# Shaping an antibody against a PqqD family protein

The target is a PqqD family protein from Prevotellaceae, or possibly one domain of it. The site spans strands and neighbouring helices, mixing hydrophobic patches with charged side chains.

Target sequence: MKFNPSFQLRTVCGEHVLLATGAELVDFNRLVTLNDTAFDIYQEFANKDFQIADVESFLLQHYDGATTTLVAADVARLIQEMKQEGVVIS

Starting antibody Fv: VH: EVQLVQSGAEVKKPGSSVKVSCKASGGSFRESAYSWVRQAPGQGLEWMGVILLIFDYTNYAQKFQGRVTITADESTSTAYMELSSLRSEDTAVYYCARGVRSLGFFDSWGQGTLVTVSS VL: NFMLTQPHSVSESPGKTVTISCTRSSGNTLSLNIQWYQQRPGSAPTTVIYENNKRASGVPDRFSGSIDSSSNSASLTISGLKTEDEADYYCQSHDDLKLIFVFGGGTKLTVL

Computed backbone of the complex, before any changes:
Amino acid sequence: MKFNPSFQLRTVCGEHVLLATGAELVDFNRLVTLNDTAFDIYQEFANKDFQIADVESFLLQHYDGATTTLVAADVARLIQEMKQEGVVIS
Amino acid sequence: EVQLVQSGAEVKKPGSSVKVSCKASGGSFRESAYSWVRQAPGQGLEWMGVILLIFDYTNYAQKFQGRVTITADESTSTAYMELSSLRSEDTAVYYCARGVRSLGFFDSWGQGTLVTVSS
Amino acid sequence: NFMLTQPHSVSESPGKTVTISCTRSSGNTLSLNIQWYQQRPGSAPTTVIYENNKRASGVPDRFSGSIDSSSNSASLTISGLKTEDEADYYCQSHDDLKLIFVFGGGTKLTVL
């Protein structure tokens, strides 16, 4: 899977957002917010093909207190939501 | 310091609409997020929706979808909330709230606007 | 789409310490982001804690916030309770990917 290149990263009020851009805009109000975890994932994987396991490994290495159970549930939820919004594509 | 000043109290009949204003001072109006939050008598805070003018972005709580419209006028630094098809259950204090340093929380609140819906 | 659950009321004596809990029903536990607002009777809410544990300007250091990622929960702790702390307290968070804001049901703090 990969991040959809039609979304561009923008920063407003110290927050990170993905905004759909270009002639392919389907909805001018299409905006996705990135919390700290989602932003760290985006920075690591924005220009790569990746799998769920890659994201899980990344979080286990970079977050104190991360456990395999917490990471698996959080990654599955986050990737499902990102796919629903069109931010992550196959 | 950011200040949010809202329009005065209103009394409305069921089936009508109300439009509440929120004039902002300080900060960048276009780059801030403005939310509307209501509180029925003796009840908790209930988020209604948000506008972020820089991206032409609005989003509404599902409960109010189709009845609420949030707009903004950059030239007057004023956000608006319009609620249509008013019912007695819409009697509440309506607050505007703003995040200056973040989109995810409110660091400024208006004084509130009482809207009373009675026959 | 999640809920924030708070106790309906708590009470404690002046000078003591109280903790108000806030439990998130679901969401990304590794990036829990909880705010706390104080509302005195007849007044607008004011921000007390933002981003889990940061105090808003002018808020005394006897107010503190914390989170527990494993239980998907947050706590507001008020030490050295004063009668002026008697208010309603609301926790708040937002959706992981959209600007959708959720408040807890509120907790009435009584200082006896």

Antibody residues are marked VH or VL and numbered sequentially along each chain. All structures, and the effect of every swap, are computed rather than measured. Each step starts from the best design so far, the incumbent.

## Step 1

Does swapping VL glycine 27 to serine and threonine 29 to serine, in CDR-L1, leave binding unchanged? No, predicted binding goes up, and both are kept.

VL Ser27 hydrogen-bonds to target Arg77, which glycine only grazes, while VL position 29 gives up its hydrogen bonding to target Asp74. The new hydroxyl may repay that loss, but neither swap is tested alone.

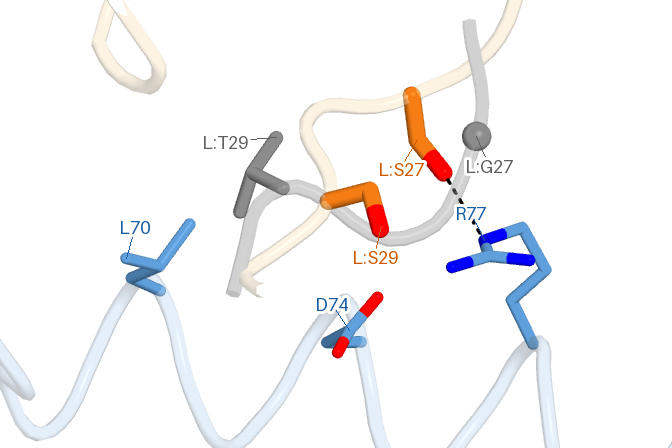
VL glycine 27 and threonine 29 to serine, with old side chains gray, new ones orange, and target Leu70, Asp74 and Arg77 blue. Each close-up shows one of several predicted models, with close polar atoms joined by dashes; only those that persist from model to model count as bonds in the text.

## Step 2

Is VL serine 29 to aspartate an improvement or a regression? A large predicted regression, so serine stays.

The serine lies lightly against target Asp74 and Arg77, and the variant cannot be placed reliably. Repulsion from target Asp74 is a plausible cause.

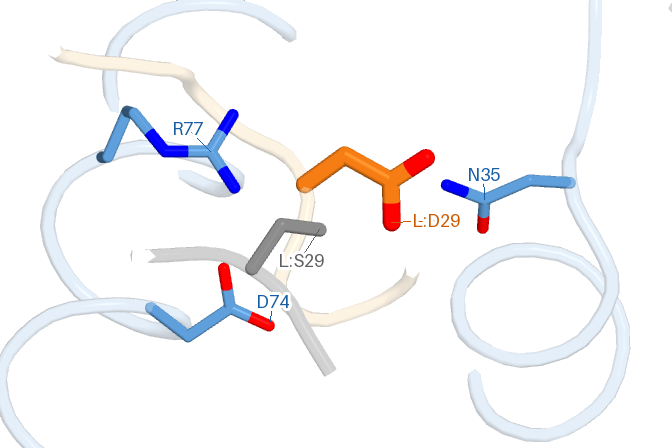
VL serine 29 to aspartate, overlaid on the earlier pose, with target Asp74 and Arg77.

## Step 3

Does VH tyrosine 57 to threonine, in CDR-H2, do anything to binding? Yes, it sharply weakens predicted binding and is dropped.

The tyrosine rests against target Leu31, whereas the variant has no dependable docking. That contact alone does not explain so large a fall.

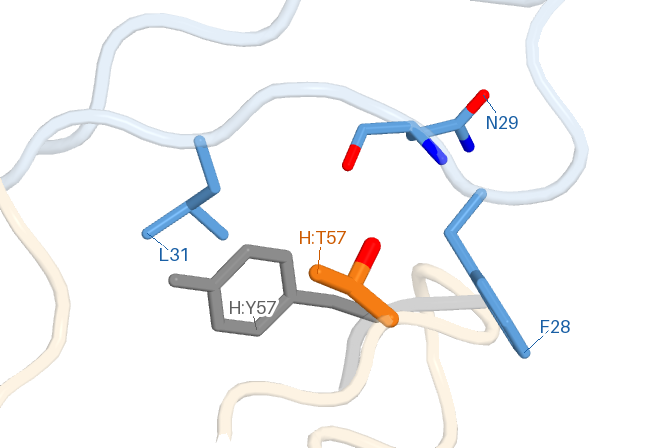
VH tyrosine 57 to threonine, overlaid on the earlier pose, with target Phe28, Asn29 and Leu31.

## Step 4

Which binds more strongly, the incumbent or VL lysine 98 to asparagine? The incumbent, by a wide predicted margin.

This CDR-L3 lysine forms a salt bridge with target Glu85. Asparagine is shorter and uncharged, which may be why no convincing complex emerges.

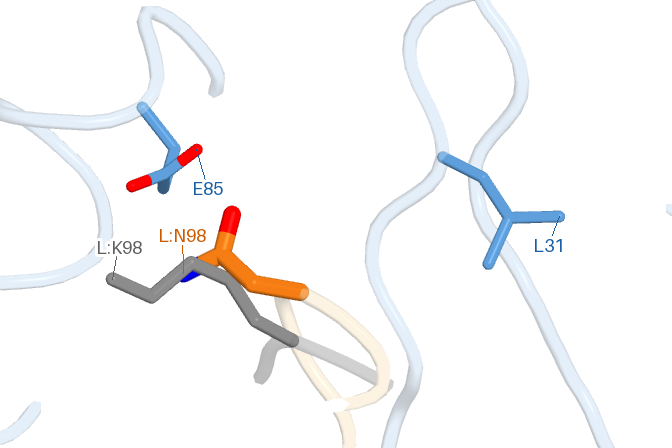
VL lysine 98 to asparagine, overlaid on the earlier pose, with target Leu31 and Glu85.

## Step 5

Does VL asparagine 28 to aspartate leave binding unchanged? No, predicted binding falls steeply, and asparagine stays.

The asparagine leans on target Leu70, while the variant's placement is uncertain. The shapes are similar, so the likely problem is negative charge beside a hydrophobic residue and near target Asp74.

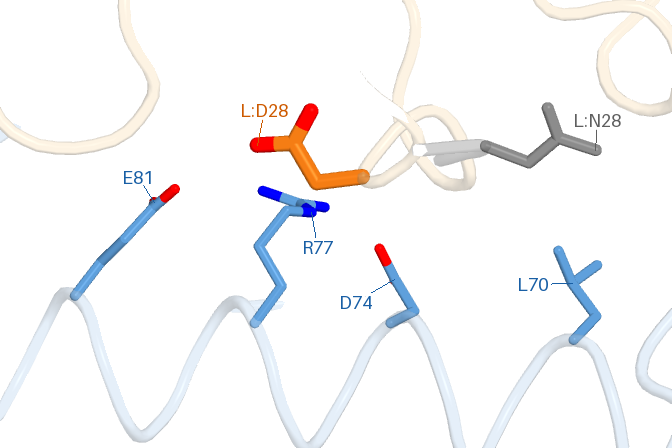
VL asparagine 28 to aspartate, overlaid on the earlier pose, with target Leu70, Asp74 and Arg77.

## Step 6

Is VH phenylalanine 55 to tryptophan an improvement or a regression? A severe predicted regression, so it is discarded.

From CDR-H2, phenylalanine nestles among target Arg10, Val12, Val17, Leu19 and Leu31. Tryptophan reaches target Phe28 but loses Val17, Leu31 and a backbone hydrogen bond to Asn29. The larger ring seems to fit this patch less well.

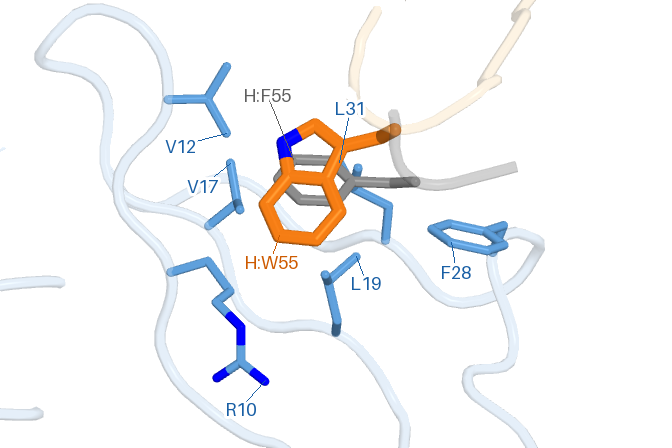
VH phenylalanine 55 to tryptophan, with target Arg10, Val12, Val17, Leu19, Phe28 and Leu31.

## Step 7

Does VH alanine 33 to proline, in CDR-H1, affect binding at all? Yes, it strengthens predicted binding and joins the incumbent.

Alanine makes no lasting contact. Proline brushes target Cys13, and VH Leu103 now packs there too, although VL Ser27 loses its bond to target Arg77. Proline restricts the backbone and may help position the neighbouring loops.

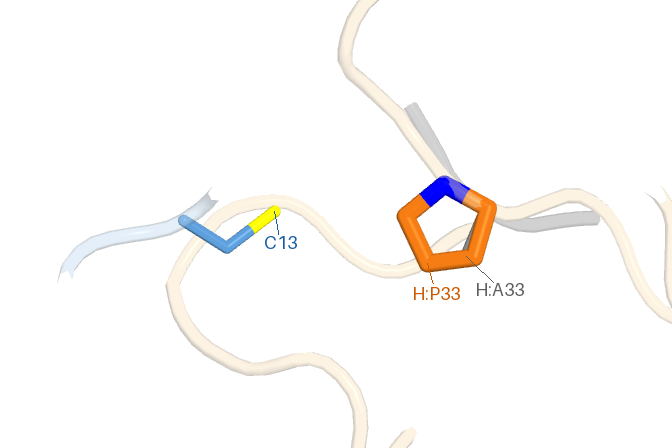
VH alanine 33 to proline, with target Cys13.

## Step 8

Which binds more strongly, the incumbent or a variant combining VH tyrosine 57 to threonine, VH glycine 104 to serine and VL histidine 94 to alanine? The incumbent is predicted to be far stronger.

The tyrosine meets target Leu31, while the glycine (CDR-H3) and histidine (CDR-L3) skim target Glu15 and Thr33 respectively. The variant docks unreliably, leaving their roles unresolved.

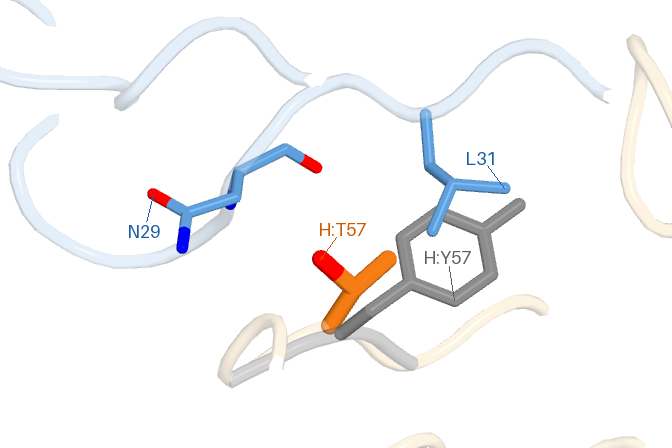
VH tyrosine 57 to threonine, overlaid on the earlier pose, with target Asn29 and Leu31.

## Step 9

Do VH tyrosine 57 to threonine and VH arginine 101 to lysine leave binding unchanged? No, predicted binding drops heavily, and neither is kept.

The CDR-H3 arginine only grazes target Cys13, and lysine preserves its charge. With no trustworthy complex to inspect, suspicion falls on the threonine, given step 3.

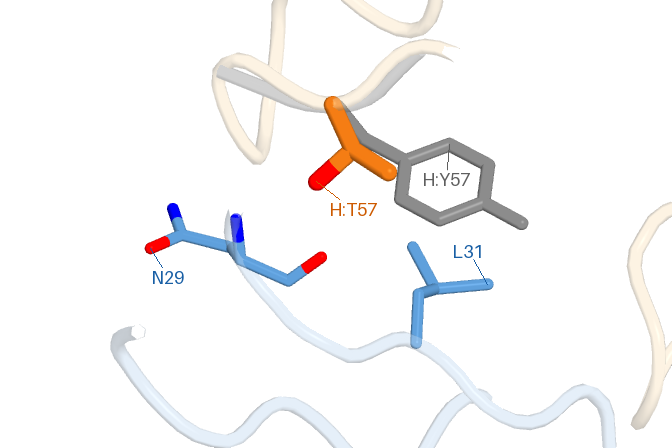
VH tyrosine 57 to threonine, overlaid on the earlier pose, beside target Asn29 and Leu31.

## Step 10

Is combining VH leucine 103 to tyrosine, VL aspartate 95 to glutamine and VL aspartate 96 to threonine an improvement or a regression? A large predicted regression, so the incumbent stands.

VH Tyr103 trades leucine's packing against target Val12 and Cys13 for Leu34 and Asn35. VL Thr96 loses aspartate's salt bridge to target Arg77, and VL Gln95 drifts from target Thr33. Either the packing or the charge pair could matter.

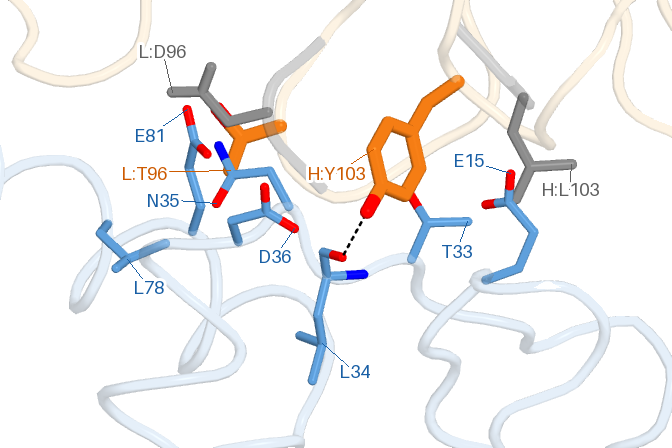
VH leucine 103 to tyrosine and VL aspartate 96 to threonine, with the old binder overlaid on the new pose, near target Glu15, Thr33 and Asn35.

## Step 11

Do VH tyrosine 57 to threonine and VH glycine 104 to serine do anything to binding? Yes, they greatly weaken it in the prediction and are set aside.

No reliable structure shows what becomes of the contacts with target Leu31 and Glu15. Retaining VL His94 evidently does not rescue step 8.

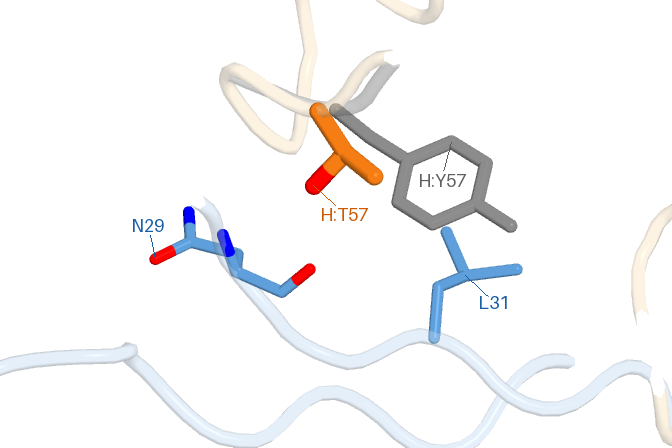
VH tyrosine 57 to threonine, overlaid on the earlier pose, near target Asn29 and Leu31.

## Step 12

Which binds more strongly, the incumbent or a variant with VH aspartate 56 to glycine, VL asparagine 28 to serine and VL leucine 97 to threonine? Predictions heavily favor the incumbent.

The aspartate and asparagine touch lightly, but VL Leu97 sits among target Val32, Leu78, Glu81 and Met82. Small, polar threonine may fill that space poorly, though the variant's placement is unclear and no swap is isolated.

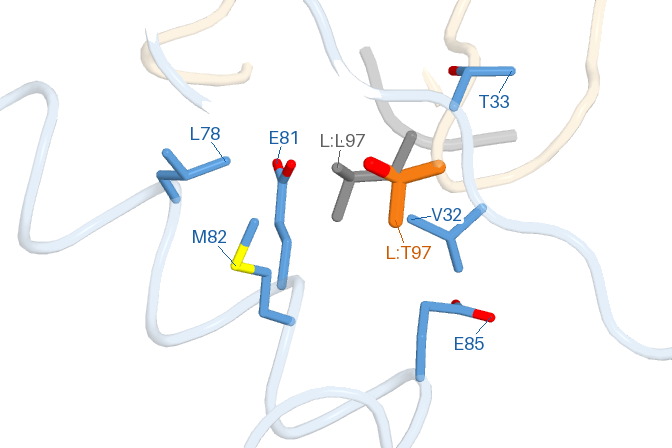
VL leucine 97 to threonine, overlaid on the earlier pose, with target Val32, Leu78, Glu81 and Met82.

## Step 13

Do VH serine 102 to threonine and VH glycine 104 to arginine leave binding unchanged? Yes, predicted binding is about the same, so the incumbent stays.

Threonine preserves the hydrogen bond to target Glu15. Arginine adds a salt bridge there and bonds to the backbone of target Leu34. The cost of ordering and desolvating a long side chain may cancel those gains.

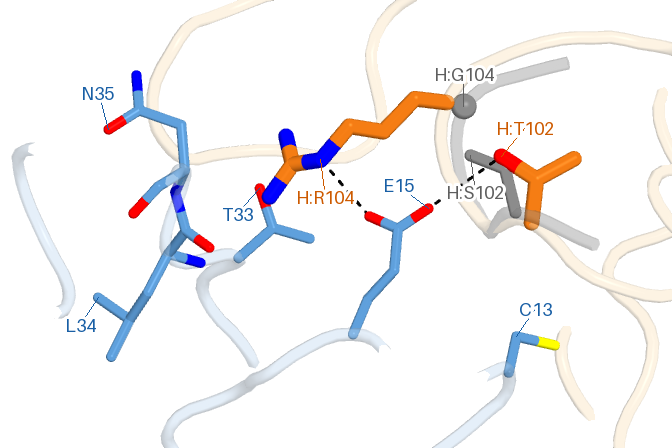
VH serine 102 to threonine and glycine 104 to arginine, with target Glu15, Leu34 and Asn35.

## Step 14

Is combining VH phenylalanine 55 to tyrosine, VL aspartate 96 to glutamate and VL leucine 99 to phenylalanine an improvement or a regression? A steep predicted regression, and none is kept.

The original residues respectively fill the strand patch, pair with target Arg77, and lie against target Leu31 and Thr33. Each replacement is larger, so crowding may explain why no credible complex forms.

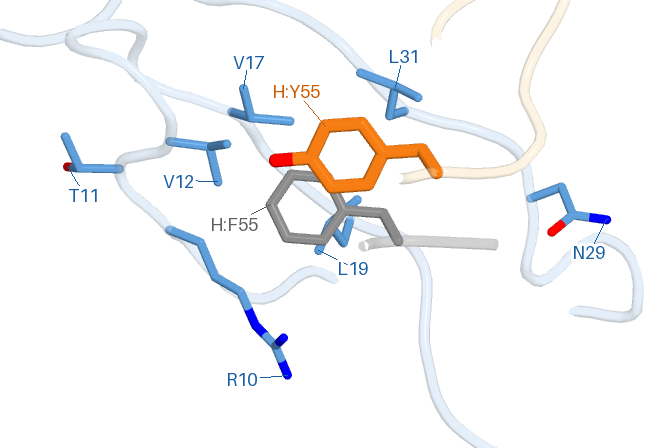
VH phenylalanine 55 to tyrosine, with target Arg10, Val12, Val17, Leu19 and Leu31.

## Step 15

Does VL aspartate 95 to glycine affect binding at all? Yes, it strengthens predicted binding and is carried forward.

Both residues merely skim target Thr33. Elsewhere, VL Ser27 regains hydrogen bonding to target Arg77 and VL Leu30 reaches target Leu59, while VH Phe55 loses target Arg10 and Asn29. Glycine may let CDR-L3 relax, an indirect effect that its own contacts cannot establish.

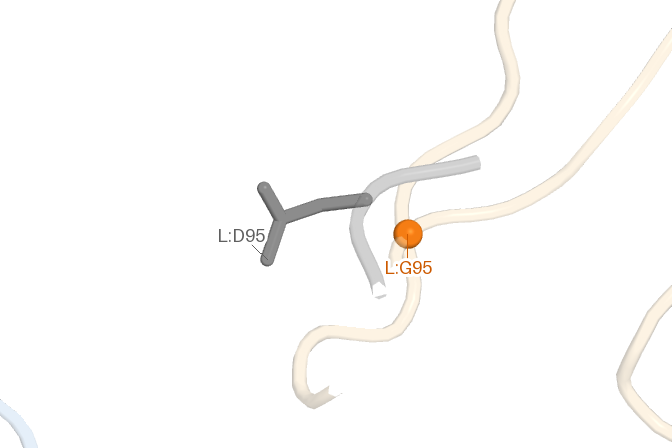
VL aspartate 95 to glycine, with no target residue close enough to draw.

## Step 16

Which binds more strongly, this incumbent or a variant with VH tyrosine 57 to threonine, VH glycine 104 to serine and VL histidine 94 to alanine? The variant is predicted to be stronger and takes over.

VH Thr57 still meets target Leu31, and VL position 94 remains out of contact. VH Ser104 hydrogen-bonds to target Glu15, as does the backbone of VH Leu103. These same swaps fare badly in step 8, and the only difference is VL Gly95, which apparently lets the interface accommodate them. None of the three earns credit alone.

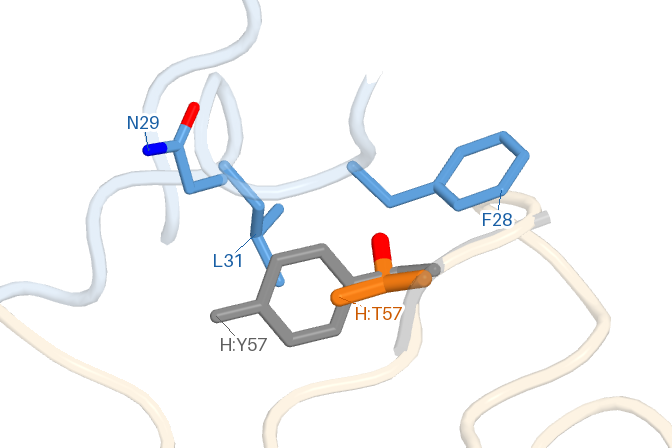
VH tyrosine 57 to threonine, with target Phe28, Asn29 and Leu31.

## What this target wants

The step 16 design is the best overall, with far better predicted binding than the start. It carries VH Pro33, Thr57 and Ser104, and VL Ser27, Ser29, Ala94 and Gly95.

Final sequence: VH: EVQLVQSGAEVKKPGSSVKVSCKASGGSFRESPYSWVRQAPGQGLEWMGVILLIFDTTNYAQKFQGRVTITADESTSTAYMELSSLRSEDTAVYYCARGVRSLSFFDSWGQGTLVTVSS VL: NFMLTQPHSVSESPGKTVTISCTRSSSNSLSLNIQWYQQRPGSAPTTVIYENNKRASGVPDRFSGSIDSSSNSASLTISGLKTEDEADYYCQSAGDLKLIFVFGGGTKLTVL

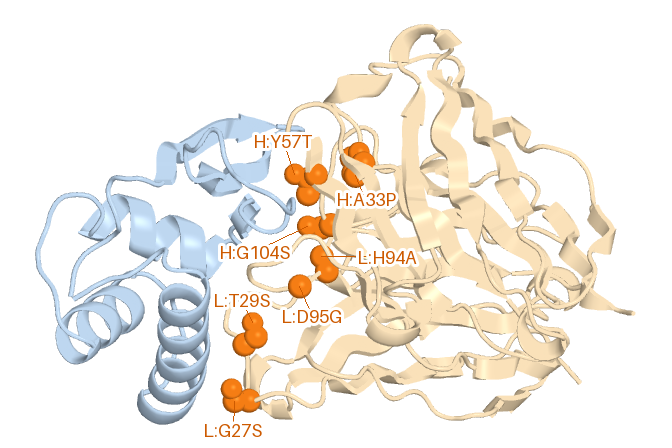
The final complex, with the target pale blue, the binder pale orange and side chains changed from the start as orange spheres.

The predictions favor well-fitted hydrophobic anchors: VH Phe55 on the strand patch, VH Leu103 against target Val12 and Cys13, and VL Leu97 against target Val32 and Met82. Around these, they favor hydroxyls at VH 102 and 104 for target Glu15, VL Ser27 and Asp96 for target Arg77, and VL Lys98 for target Glu85. VH Pro33 and VL Gly95 help with little contact, probably through loop shape.

They disfavor bulkier rings at VH 55, negative charge at VL 28 or 29, and loss of the positive charge at VL 98. Threonine at VH 57 is favored only alongside VH Ser104, VL Ala94 and VL Gly95, so a rejected combination can deserve another try once a loop has changed.